Shaping a minibinder against an AA1-like domain

A phenylalanine offers its ring from a strand of the target, an AA1-like domain-containing protein from Helotiales. Around it, strands and loops meet an 86-residue helical minibinder.

Target sequence: MHSTGLFVLALSAISSALPTITPRNNCKNPSTFTVNGFTTFTPAEGNTEHPAAVFFTISDDRNLGRVSCSRTGDITSKDAATCSDETTVFKWTGGALTVGETYDSCPDLVTVQTFGDIQLSLNCYPSVPPMPNGYGTQCQTPTGQVSGLFSRSQF

Starting binder: MAREFSLEEIREVMKEVAKEAGVDDEYMVNLKIDNILYYAEAALESGSERAKEYLKWVAQNYDAAMGVENEEFDEVLEYLEEVISS

Every structure here is computed, and every effect on binding is a model's judgment of the interface, not a measurement. Each round alters the template, the best design so far.

Round 1. The binder's loop residue V23 rests against the target's F55. What does V to A at position 23 do?

Prediction: The change is expected to help and enters the template. Alanine still reaches F55, while the binder's M28 gains the target's F41 and its A65 gains G144. The smaller side chain may let this template settle differently.

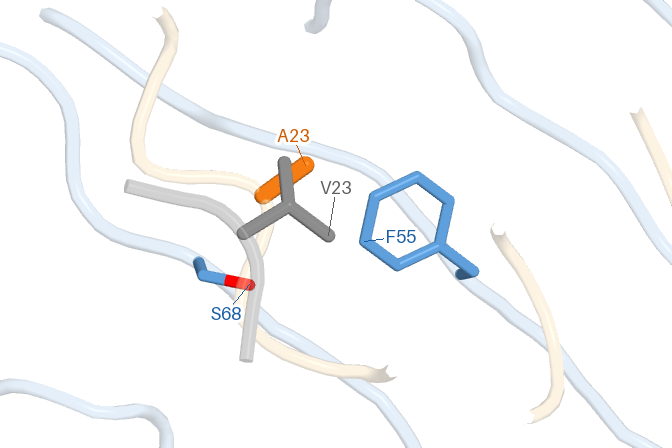
V to A at position 23 beside target F55 and S68, with the old side chain gray, the new one orange and target residues blue. Only one of the repeated predictions is pictured each time, with dashes for its possible hydrogen bonds; the text counts only contacts that most of the models share.

Round 2. The binder's D25 hydrogen-bonds to target S70, Y27 lies against H50, P51, A53 and T72, and L31 meets F41 and Y135. What follows from D to G at position 25, Y to F at position 27 and L to Y at position 31?

Prediction: A large predicted loss, and the template stands. The model cannot place the binder reliably. Removing polar groups and enlarging L31 could each contribute.

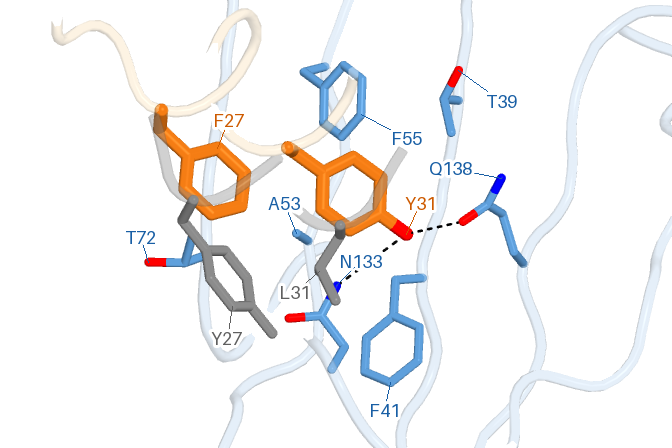
Y to F at position 27 and L to Y at position 31, near target F41, A53, F55 and T72.

Round 3. The binder's A21 grazes target R66, Y38 touches V128, and A64 contacts Q145. How do A to Y at position 21, Y to E at position 38 and A to S at position 64 fare?

Prediction: The variant is far less likely to bind, by the model, and is dropped. Its placement is uncertain. A charge beside nonpolar V128 may be costly, but that change is not isolated.

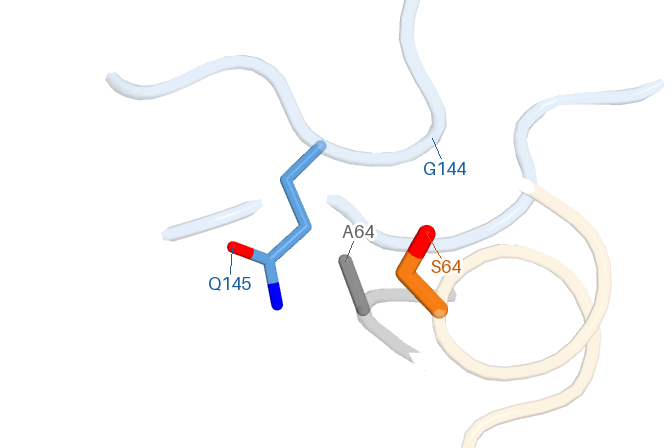
A to S at position 64, with target G144 and Q145.

Round 4. The binder's A21 skims target R66, Y27 hydrogen-bonds to the P51 backbone, and L31 sits against F41 and Y135. What about A to V at position 21, Y to E at position 27 and L to V at position 31?

Prediction: The set is predicted to be severely damaging and is discarded. No dependable arrangement emerges, perhaps because glutamate and valine offer less nonpolar surface than the tyrosine and leucine they replace.

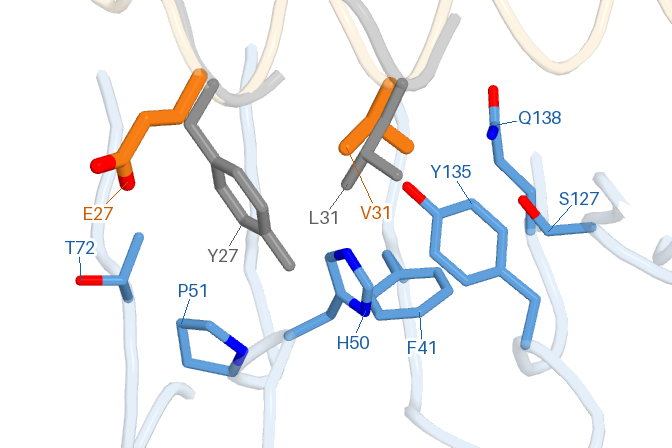
Y to E at position 27 and L to V at position 31, superimposed near target F41, H50, P51 and Y135.

Round 5. The binder's L31 contacts target F41 and Y135, R50 meets Y125 and the C124 backbone, and A65 touches G144. What comes of L to T at position 31, R to E at position 50 and A to Y at position 65?

Prediction: The changes are expected to hurt greatly and are not kept. The model finds no convincing fit, leaving added polarity, charge reversal and extra bulk all as possible causes.

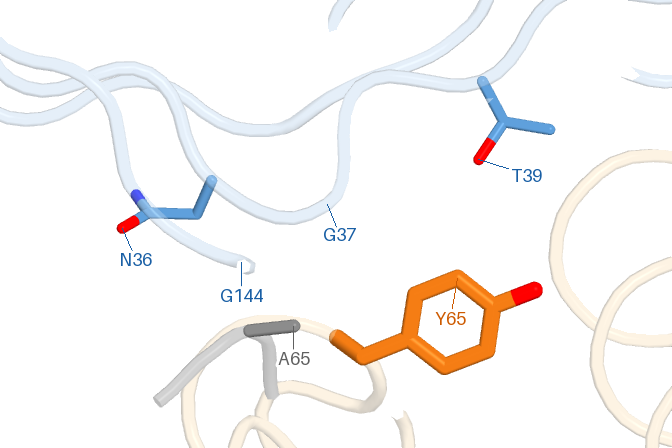
A to Y at position 65, near target N36, G37, T39 and G144.

Round 6. The binder's N35 touches target S127 and Q138 and hydrogen-bonds to the V128 backbone. What happens with N to Y at position 35?

Prediction: A predicted loss, so asparagine stays. The binder adopts a different pose, with tyrosine against F55 and P132 and hydrogen-bonded to N133 and Q138. The ring probably cannot fit where the small amide sits.

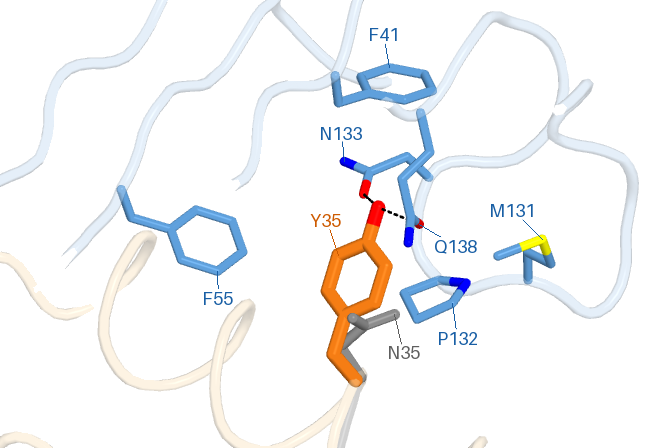
N to Y at position 35, with the designs superimposed near target F55, P132, N133 and Q138.

Round 7. The binder's A21 brushes target R66, K32 hydrogen-bonds to T39, and N61 to the G144 backbone. What is the effect of A to H at position 21, K to E at position 32 and N to P at position 61?

Prediction: Binding is far less likely, by the model, and the template holds. The binder has no trustworthy position. Proline disrupts helices and could disturb helix 3, though the other changes may share the blame.

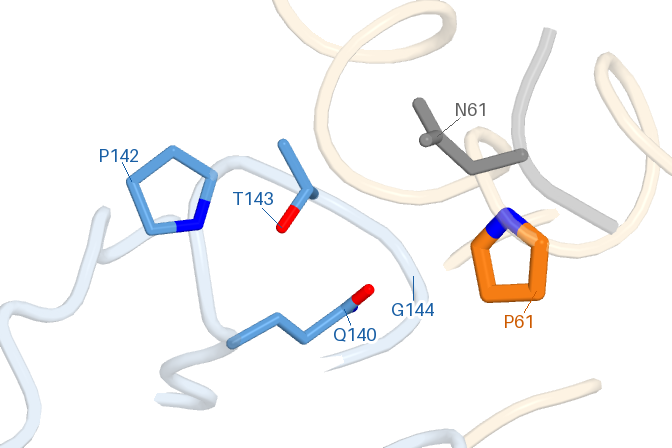
N to P at position 61, superimposed near target Q140, P142, T143 and G144.

Round 8. The binder's W57 lies against target Q140 and P142 and hydrogen-bonds to the T141 and P142 backbone. How does W to Q at position 57 fare?

Prediction: A large predicted gain, which makes this the template. Residue 57 now has just a backbone hydrogen bond with Q140. The binder's N61 reaches target G37 and its K32 reaches F55, while its R50 leaves C124 and Y125. The bulky indole may have kept helix 3 from seating well.

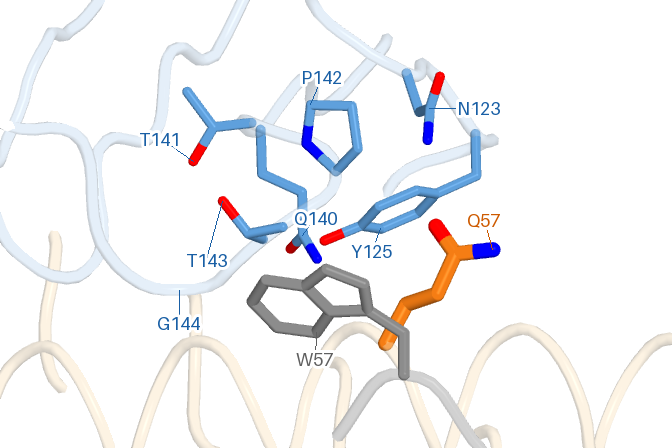
W to Q at position 57, near target N123, Y125, Q140 and P142.

Round 9. The binder's V58 leans on target Y125. What does V to Q at position 58 bring?

Prediction: It is predicted to be tolerated, without displacing the template. Glutamine keeps the Y125 contact and adds a hydrogen bond to it, which may only repay the cost of taking the amide out of water.

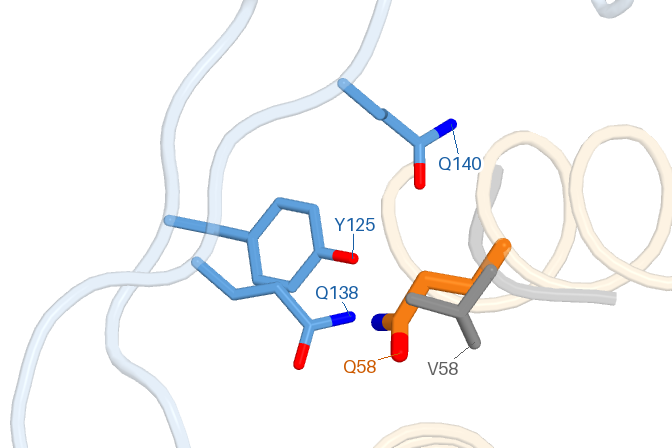
V to Q at position 58, with target Y125, Q138 and Q140.

Round 10. The binder's D25 touches target F55 and bonds to S70, V58 meets Y125, and A64 contacts R66 and G144. What follows from D to F at position 25, V to H at position 58 and A to N at position 64?

Prediction: The combination is expected to hurt and is set aside. Phenylalanine spreads over A53, F55, S70 and T72 but loses the S70 hydrogen bond. Histidine trades Y125 for Q138, and asparagine keeps alanine's contacts. The lost bond is one plausible cause.

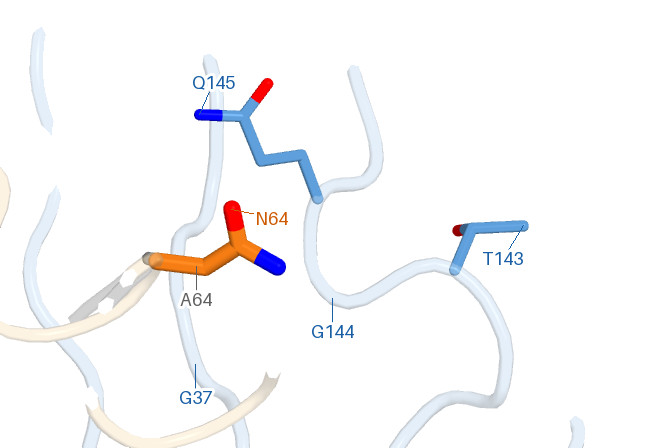
A to N at position 64, near target G37, T143, G144 and Q145.

Round 11. The binder's Q57 has a backbone hydrogen bond with target Q140. What about Q to M at position 57?

Prediction: No predicted difference to speak of, and glutamine stays. Methionine keeps the bond and nestles against Y125 and Q140, suggesting that the amide is dispensable.

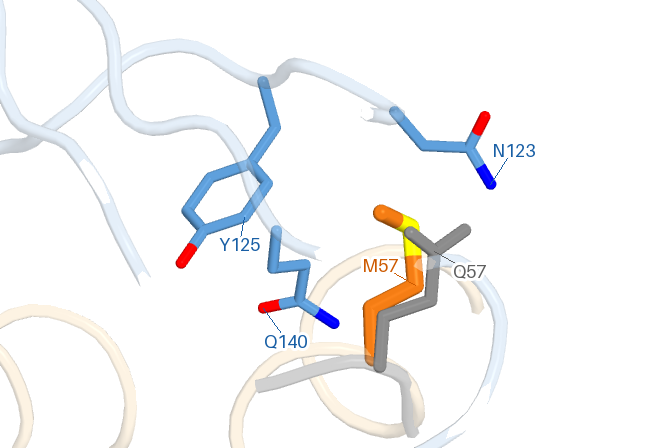
Q to M at position 57, with target N123, Y125 and Q140.

Round 12. The binder's M28 spans target T39, A53 and F55. What happens with M to V at position 28?

Prediction: The variant is about as likely to bind, by the model, and is not adopted. Valine reaches only F55, and the binder's D25 and Y27 lose F55 and A53 respectively. The contacts do not explain why this costs so little.

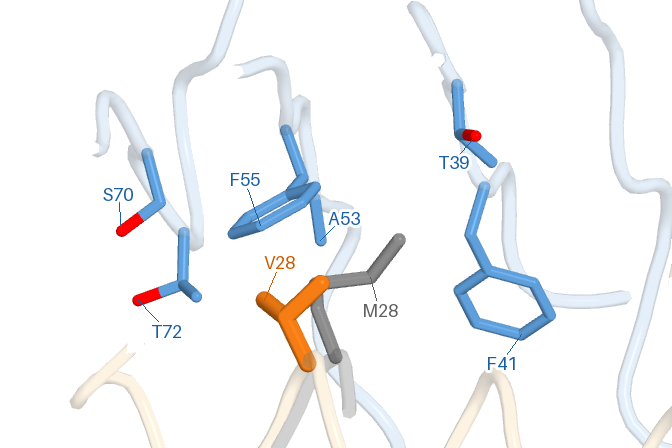
M to V at position 28, near target T39, A53 and F55.

Round 13. The binder's N35 hydrogen-bonds to target S127, Q138 and the V128 backbone, Y39 to the P126 backbone, and M66 touches F55. What comes of N to Y at position 35, Y to W at position 39 and M to W at position 66?

Prediction: The set is predicted to be damaging and is left behind. The pose shifts: Y35 and W39 reach target M131, W66 adds target T57, and the bonds to the V128, P126 and P51 backbone disappear. As in round 6, a ring at position 35 may displace the binder, though here it has company.

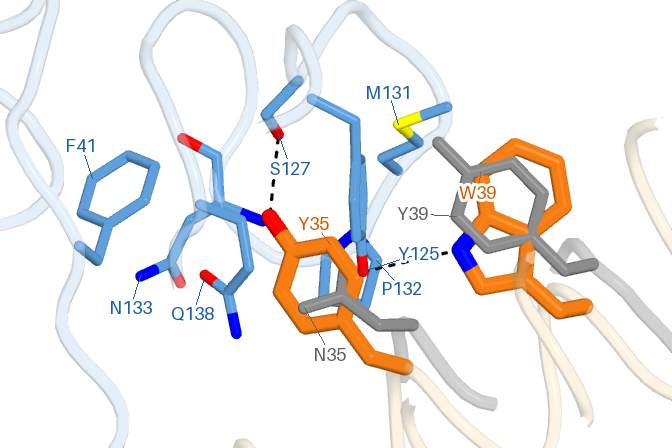
N to Y at position 35 and Y to W at position 39, near target Y125, S127, M131 and Q138.

Round 14. The binder's Q57 is linked to target Q140 by a backbone hydrogen bond. What does Q to T at position 57 do?

Prediction: It is expected to be neutral, leaving the template as it is. Threonine retains the bond and touches Y125. With glutamine, methionine and threonine all comparable, round 8's predicted gain probably comes from removing tryptophan.

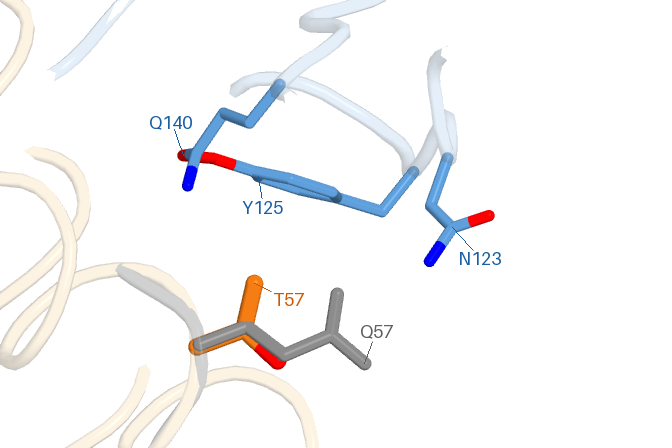
Q to T at position 57, with target N123, Y125 and Q140.

Round 15. The binder's A23 and K32 touch target F55, K32 also bonds to T39, and V58 meets Y125. How do A to V at position 23, K to M at position 32 and V to A at position 58 fare?

Prediction: Together they are predicted to be advantageous and become the template, undoing round 1's change. V23 and M32 both contact F55, A58 only grazes Y125 and Q140, and the binder's Q57 gains a hydrogen bond to N123. Uncharged methionine may suit the F55 ring better than lysine, but no single change can be credited.

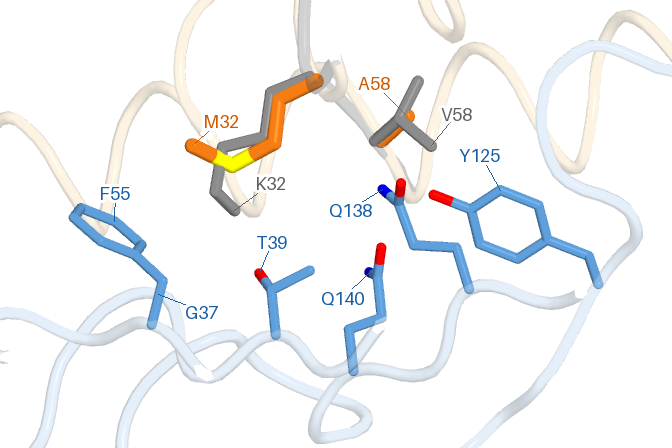
K to M at position 32 and V to A at position 58, near target T39, F55, Y125 and Q140.

Round 16. The binder's A58 is just within reach of target Y125 and Q140. What follows from A to M at position 58?

Prediction: Neither a predicted gain nor a loss, so alanine remains. Methionine settles against Y125, but the binder's Y39 loses that ring and Q57 loses its N123 bond. These exchanges may cancel.

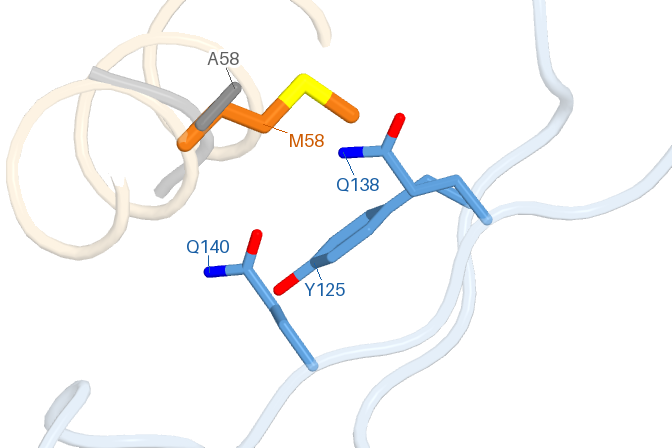
A to M at position 58, with target Y125, Q138 and Q140.

Round 17. The binder's D34 makes glancing contact with target V128 and Y135. What about D to N at position 34?

Prediction: The change is predicted to be tolerated but is not kept. Asparagine only skims V128, so charge at this edge seems to matter little.

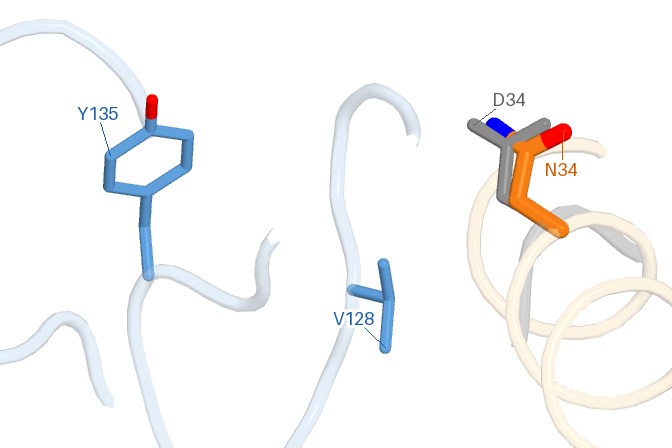
D to N at position 34, with target V128 and Y135.

Round 18. The binder's A64 touches target G144 and has a backbone hydrogen bond with R66. What happens with A to S at position 64?

Prediction: Binding is expected to be unaffected, and alanine stays. Serine keeps the same contacts. This points toward the other changes as the trouble in round 3, although the template has since changed.

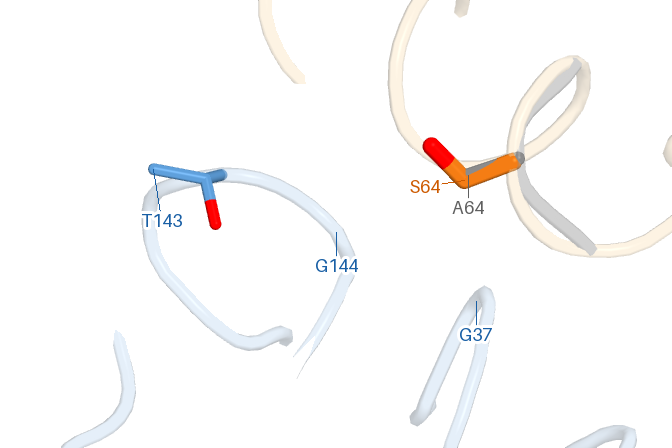
A to S at position 64, with target G37, T143 and G144.

The best design comes from round 15 and is far more likely to bind than the start, by the model, with a confidently predicted interface. It carries K to M at position 32, W to Q at position 57 and V to A at position 58.

Final binder: MAREFSLEEIREVMKEVAKEAGVDDEYMVNLMIDNILYYAEAALESGSERAKEYLKQAAQNYDAAMGVENEEFDEVLEYLEEVISS

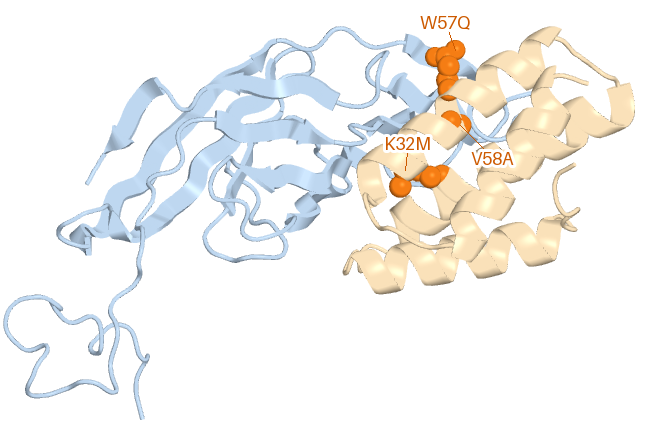
The whole final complex, with the target pale blue, the binder pale orange and side chains that differ from the start as orange spheres.

The predictions favor nonpolar binder side chains around the target's F55: valine or alanine at position 23, methionine or valine at 28, and methionine at 32, the last supported only in combination. The binder's D25 bonds to target S70, Y27 covers the patch around P51, and L31 meets F41 and Y135. Its Y38 and Y39 lie along the target's Y125 to P129 stretch, and N61 bonds to G37 and T39. These are worth keeping, though they are only ever changed in groups.

The clearest modelled preferences concern size. Binder position 35 favors a small amide that can bond to target S127, V128 and Q138, while position 57 accepts glutamine, methionine or threonine beside Q140. Positions 34, 58 and 64 allow some variety. The predictions argue against tyrosine at 35, tryptophan at 57, and assuming that a larger side chain with more contacts makes a better binder.